# Edits to a nanobody against a bacterial Amphi-Trp protein

A phenylalanine on a helix of the target, a bacterial Amphi-Trp domain-containing protein, lay against four hydrophobic side chains of the starting nanobody. All structures and effects described here were computed, and no binding was measured.

Target sequence: MRQAKTSFRHESLQDSKSIQDFLKAISKGLNKGSLQFSDEDGKIVMKPEGLLNVKLTASQDEAKHVIDLRISWQVDDGEIDKKTLTIS

Starting nanobody: QGQLVESGGGLVQPGGSLRLSCADAGDLFSFSILAWYRQAPGKERELVARIRVGGSTNYADFVKGRFTISRDNAKSTLYLQMNSLKPEDTAMYYCARKPIVTADPNYEYWGQGTRVTVSA

Structure prediction before any mutation:
Amino acid sequence: MRQAKTSFRHESLQDSKSIQDFLKAISKGLNKGSLQFSDEDGKIVMKPEGLLNVKLTASQDEAKHVIDLRISWQVDDGEIDKKTLTIS
Amino acid sequence: QGQLVESGGGLVQPGGSLRLSCADAGDLFSFSILAWYRQAPGKERELVARIRVGGSTNYADFVKGRFTISRDNAKSTLYLQMNSLKPEDTAMYYCARKPIVTADPNYEYWGQGTRVTVSA
Repeated sequence: MRQAKTSFRHESLQDSKSIQDFLKAISKGLNKGSLQFSDEDGKIVMKPEGLLNVKLTASQDEAKHVIDLRISWQVDDGEIDKKTLTIS
Repeated sequence: QGQLVESGGGLVQPGGSLRLSCADAGDLFSFSILAWYRQAPGKERELVARIRVGGSTNYADFVKGRFTISRDNAKSTLYLQMNSLKPEDTAMYYCARKPIVTADPNYEYWGQGTRVTVSA
């Protein structure tokens, strides 16, 4: 049995104003320390804390221009799953 | 956070048509799952139709073939074209919006509703 993975994935065509609003929502989540992504297939909740790593790549190919933004941080692995054997 | 405003309800005879509109003054309309729900007196609120960010749709069984949900992202407006209306379609109709990204765990938004009455 494999460990469940939690991820959220989205792709759509949007104008610049819509993307600005999307980025504002992410910005608010970073400020509050809570950010949720969800759709009909599921959701993922993130709680950014401490120093966050930022990687930004902007590239211009003749046919395509791309901005890649990656924000990452450490979380406490092993945050609780208590299986306790009790001896009676 | 936005405010959703429904319009286009009214009194119509059986077999008639109505087009409901839901205008969104908020942000993230283009990044939202949108839906129409209805509630008849004494009944639970029920899904009528849903349209996803990519445009795919889902309809309740009782609606199939009579109603069409659509969205216009440029105008931030959700529509429900209702044809072949029956007395059983009499209800308050609500639009709902669920952004795919939020800082607020209570992220689903609702309008105030528009009344549809189908009677002879």

Residues are numbered sequentially along each chain, not by an antibody scheme. The phenylalanine, target F22, met binder L28 and F31 from CDR1 and I100 and V101 from CDR3. CDR3 also paired its backbone with a target strand at Q36 and S38. Each mutant was made from the best design so far and compared with it.

## 1. I100R

Binder I100 packed against target F8, H10 and F22 and shared a backbone hydrogen bond with S38. With I100R, predicted binding came out far weaker. No reliable pose emerged, probably because a long, charged side chain suits this aromatic patch poorly.

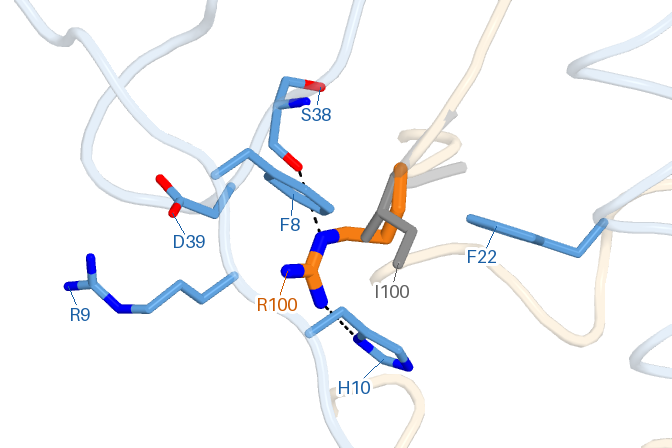
I100R (old side chain gray, new orange) beside target F8, H10, F22 and S38 (blue). Only one of the repeated predictions is pictured each time, with dashes for its possible hydrogen bonds; the text counts only contacts that most of the models share.

## 2. S30D and R52L

Binder S30 in CDR1 hydrogen-bonded to target Q14 and S18, while R52 in CDR2 formed a salt bridge with target E40. This mutant's predicted binding was weaker. D30 kept both hydrogen bonds but sat near the like-charged target D15, and L52 touched E40 without a salt bridge. Either change in charge could have been responsible.

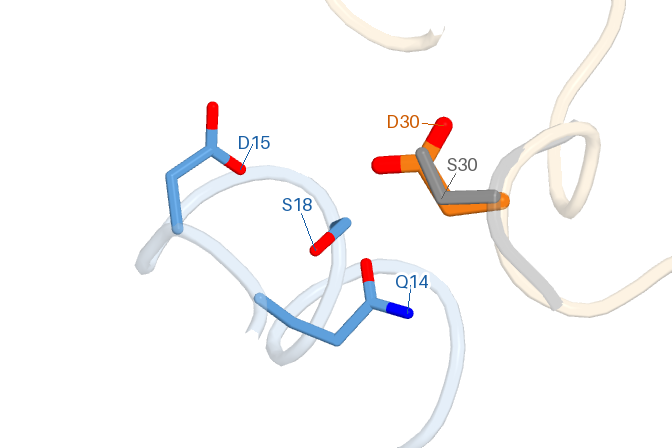
S30D beside target Q14, D15 and S18.

## 3. S30V

Binder S30 bonded to target Q14 through its backbone and to S18 through its hydroxyl. The prediction classed S30V as affinity-reducing. The mutant could not be placed with confidence, but valine's lack of a hydroxyl and its branched shape are plausible causes.

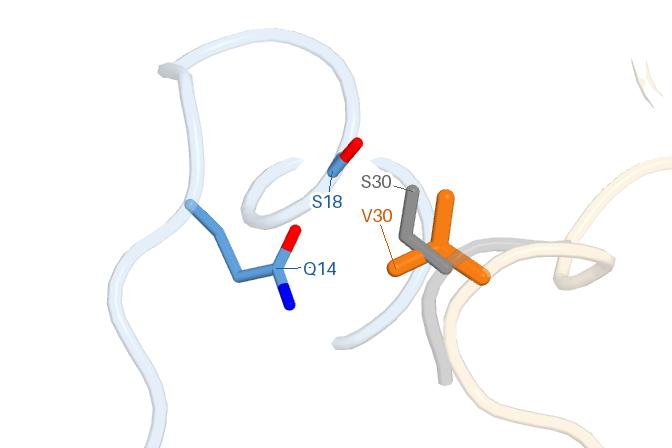
S30V beside target Q14 and S18.

## 4. Y107Q

Binder Y107 in CDR3 had no consistent contact with the target. The predicted effect of Y107Q on binding was neutral. Glutamine made no lasting contact either, and a new salt bridge between binder D104 and target K32 brought no evident benefit.

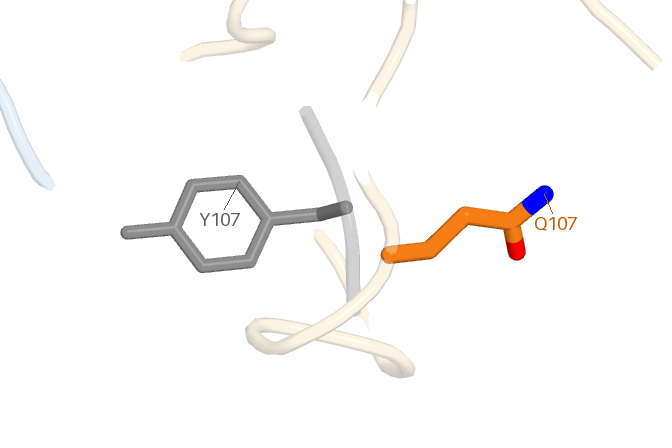
Y107Q, with the old binder laid onto the new pose and no target residue close enough to draw.

## 5. K98P

Binder K98 in CDR3 only grazed target S38. K98P lowered predicted affinity. Proline lost that contact, binder L28 and V101 left target A25, and binder R52 stopped packing against E40. New contacts, including a salt bridge from binder R50 to E40, apparently did not compensate. Proline's rigid backbone may have shifted the loop and the pose.

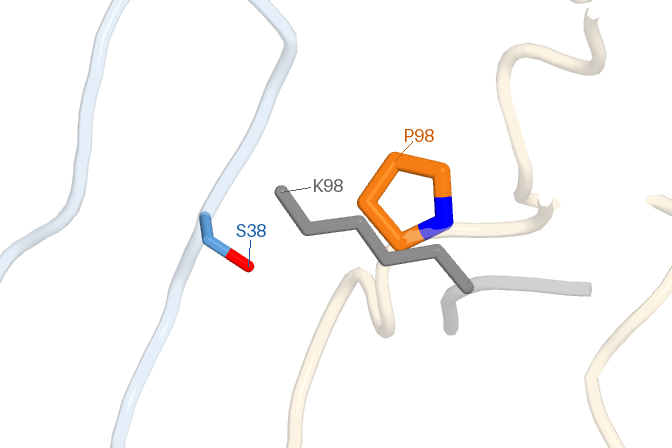
K98P beside target S38.

## 6. S30Y and V101H

Binder S30 bonded to target Q14 and S18, and binder V101 lay against target F22, A25 and F37. With S30Y and V101H, predicted binding worsened greatly. No dependable pose was found. A polar histidine in a hydrophobic pocket, a bulky tyrosine in place of serine, or both could explain this.

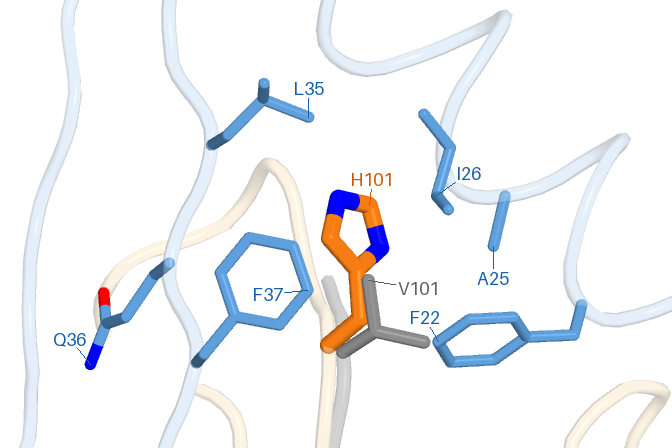
V101H among target F22, A25, I26, L35 and F37.

## 7. V101I and Y107F

Binder V101 touched target F22, A25 and F37, whereas Y107 had no steady partner. With V101I and Y107F, predicted binding came out about equal to that of the best design so far. I101 additionally reached target I26 and L35, while F107 stayed unengaged. The pocket seemed to accept a larger aliphatic residue without rewarding it.

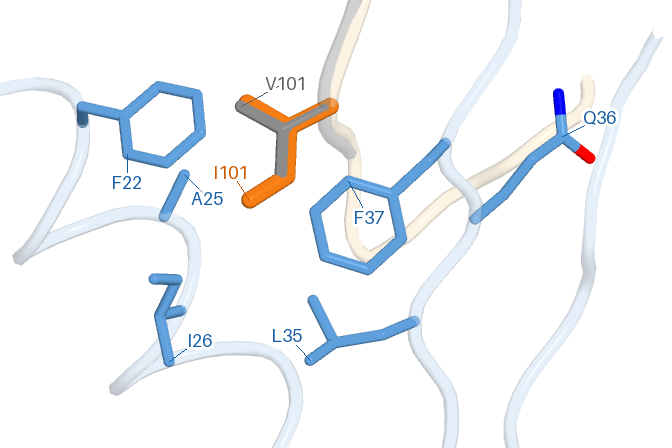
V101I among target F22, A25, I26, L35 and F37.

## 8. I100N

Asparagine replaced binder I100, which rested on target F8, H10 and F22. This mutant's predicted binding was far weaker. As with arginine, the pose was uncertain, suggesting that the patch disfavors polar side chains even when they are small and uncharged.

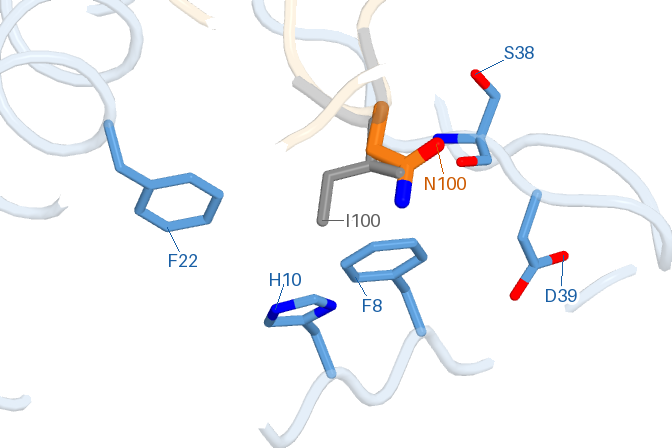
I100N beside target F8, H10, F22 and S38.

## 9. Y107F

This edit removed the hydroxyl from binder Y107, which had no stable target contact. The prediction classed it as affinity-neutral. F107 likewise found no partner, so the hydroxyl appeared dispensable.

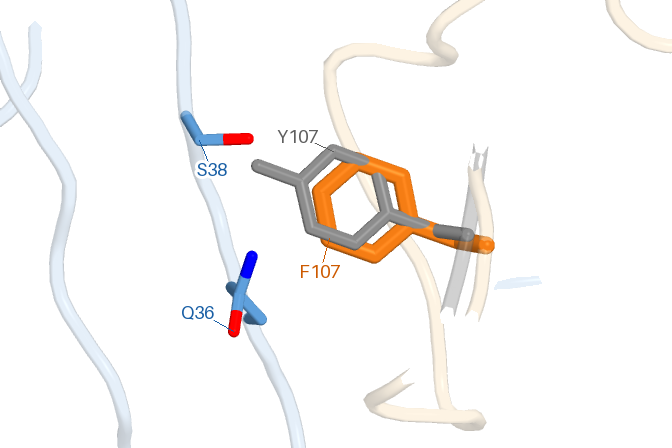
Y107F near target Q36 and S38.

## 10. F31W

Binder F31 in CDR1 packed against target H10, Q14, S18 and F22. The predicted effect of F31W on binding was positive, and the edit was carried forward. W31 kept those contacts and hydrogen-bonded to the backbone and side chain of target S18. Binder S30 lost its hydrogen bonds, and binder R50 gained contact with target E40. The indole probably helped by combining aromatic packing with a donor that phenylalanine lacks.

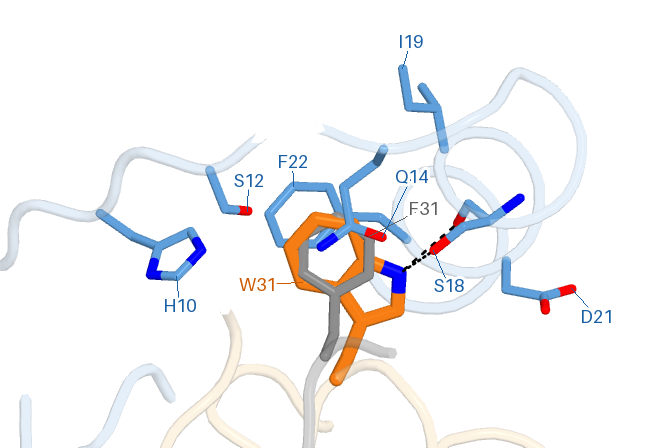
F31W among target H10, Q14, S18 and F22.

## 11. R52F and T102S

Binder R52 formed a salt bridge with target E40, and T102 in CDR3 paired backbones with target Q36. Together, R52F and T102S lowered predicted affinity. S102 kept the backbone bond, but F52 merely rested against E40, and binder R50 lost its contact there. The missing charge pair was the likelier cause.

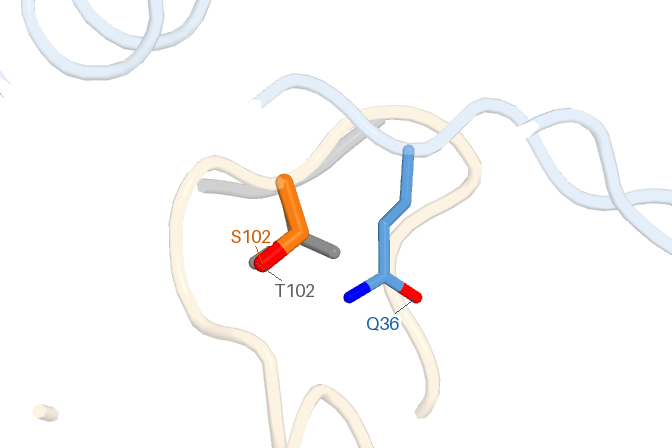
T102S beside target Q36.

## 12. K98L

Binder K98 now brushed target S38 and D39. With K98L, predicted binding improved, and the edit was kept alongside F31W. L98 packed against target R2, S38 and D39, and binder D27 gained a salt bridge with target K28. Leucine probably supplied packing without proline's backbone constraint, while removing a positive charge near R2.

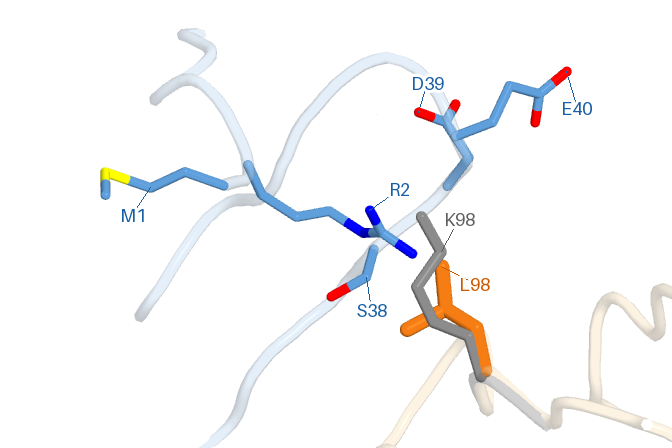
K98L beside target R2, S38 and D39.

## 13. V101L and Y107T

Binder V101 lay against target F22, A25 and F37, and binder Y107 by now touched target Q36. With V101L and Y107T, predicted binding came out about the same. L101 also reached target I26 and L35, while T107 left Q36. Binder I100 regained target F22, and a salt bridge from binder D104 to K32 replaced that from D27 to K28. Gains and losses may have cancelled.

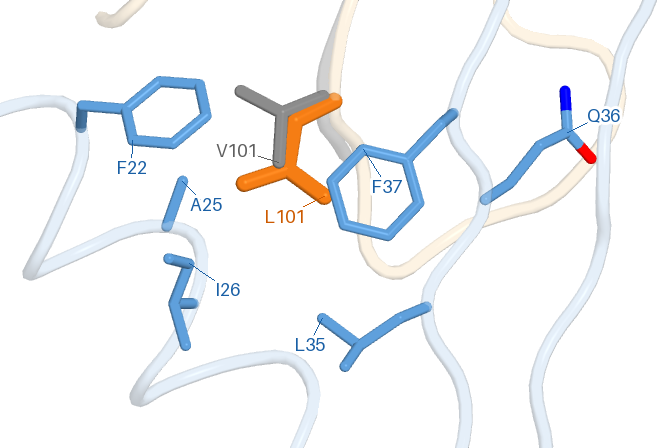
V101L among target F22, A25, I26, L35 and F37.

## 14. T102S

Serine replaced binder T102, the backbone partner of target Q36. This mutant's predicted binding was on par with that of the best design so far. The bond persisted, which pointed to R52F as the harmful edit in mutant 11, although that mutant lacked K98L.

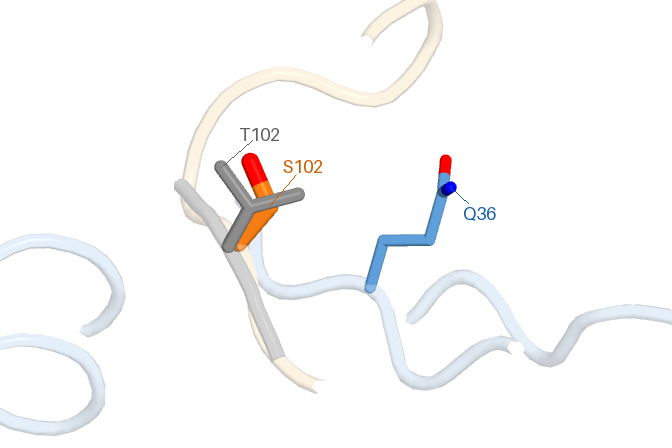
T102S next to target Q36.

## 15. W31F and Y107T

Binder W31 packed against target Q14, S18 and F22 and hydrogen-bonded to S18, while Y107 touched target Q36. The prediction classed W31F with Y107T as affinity-reducing. F31 touched target H10 but lacked the indole's hydrogen bonds, and T107 only grazed Q36. Binder S30 recovered its bonds, and D27 lost its salt bridge. Since Y107T had been tolerated in mutant 13, losing tryptophan was the probable cause.

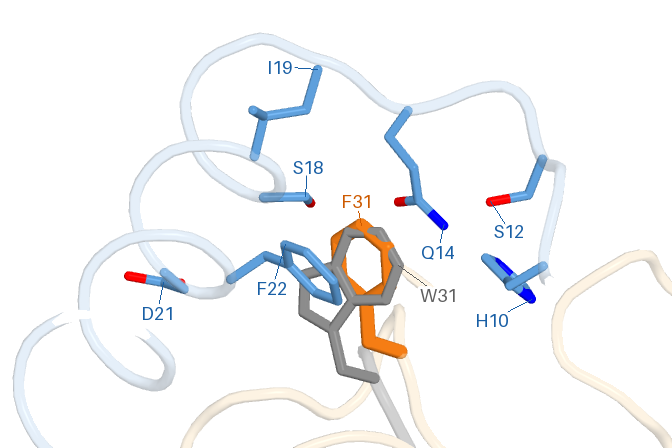
W31F among target H10, Q14, S18 and F22.

## 16. T102Q and Y107N

Binder T102 and Y107 both met target Q36, by a backbone bond and by packing, respectively. The predicted effect of T102Q with Y107N on binding was positive, and both were carried forward. Q102 kept the backbone bond, and N107 had no persistent contact. The contacts did not explain the gain, and neither edit was tested alone.

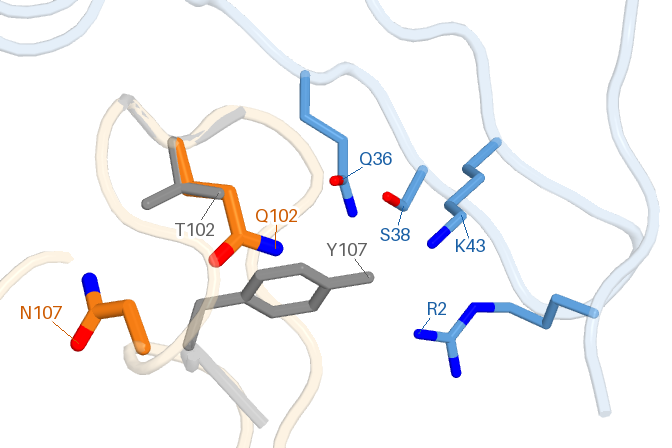
T102Q and Y107N near target R2, Q36, S38 and K43.

## 17. I100V

Binder I100 packed against target F8 and H10 and paired backbones with S38. I100V lowered predicted affinity. V100 kept F8 and the backbone bond but no longer reached H10, which binder W31 touched instead. Valine, one carbon smaller, probably underfilled the patch.

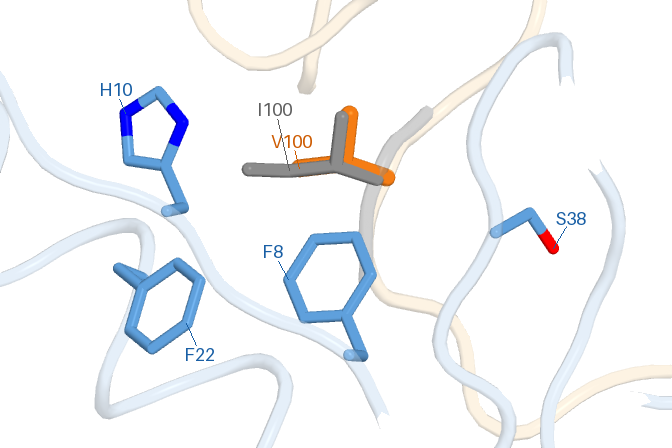
I100V beside target F8, H10, F22 and S38.

## Final design

The best design overall was mutant 16, carrying F31W, K98L, T102Q and Y107N. Its predicted binding was far better than that of the starting nanobody, and its interface was modelled with moderate confidence.

Final sequence: QGQLVESGGGLVQPGGSLRLSCADAGDLFSWSILAWYRQAPGKERELVARIRVGGSTNYADFVKGRFTISRDNAKSTLYLQMNSLKPEDTAMYYCARLPIVQADPNNEYWGQGTRVTVSA

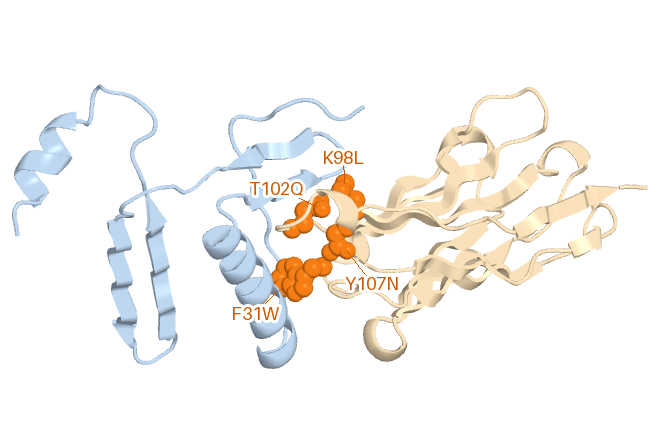
The final complex, with the target pale blue, the binder pale orange and side chains differing from the start as orange spheres.

## What this target wants from a binder

The predictions favored hydrophobic packing on the target's aromatic surface, beside backbone pairing with Q36 and S38. Binder position 100 did best with isoleucine, as valine fared worse and polar or charged residues far worse. Position 101 accepted valine, isoleucine or leucine. Tryptophan was favored at 31, where it both packed and hydrogen-bonded, and leucine at 98, against target R2, S38 and D39.

At the edges, the predictions favored keeping binder S30, and R52 opposite target E40. Binder positions 102 and 107 were tolerant, with glutamine and asparagine favored as a pair. The predictions argued against proline at 98 and valine at 30 and, less certainly because the edits were paired, against aspartate or tyrosine at 30, histidine at 101 and an uncharged residue at 52.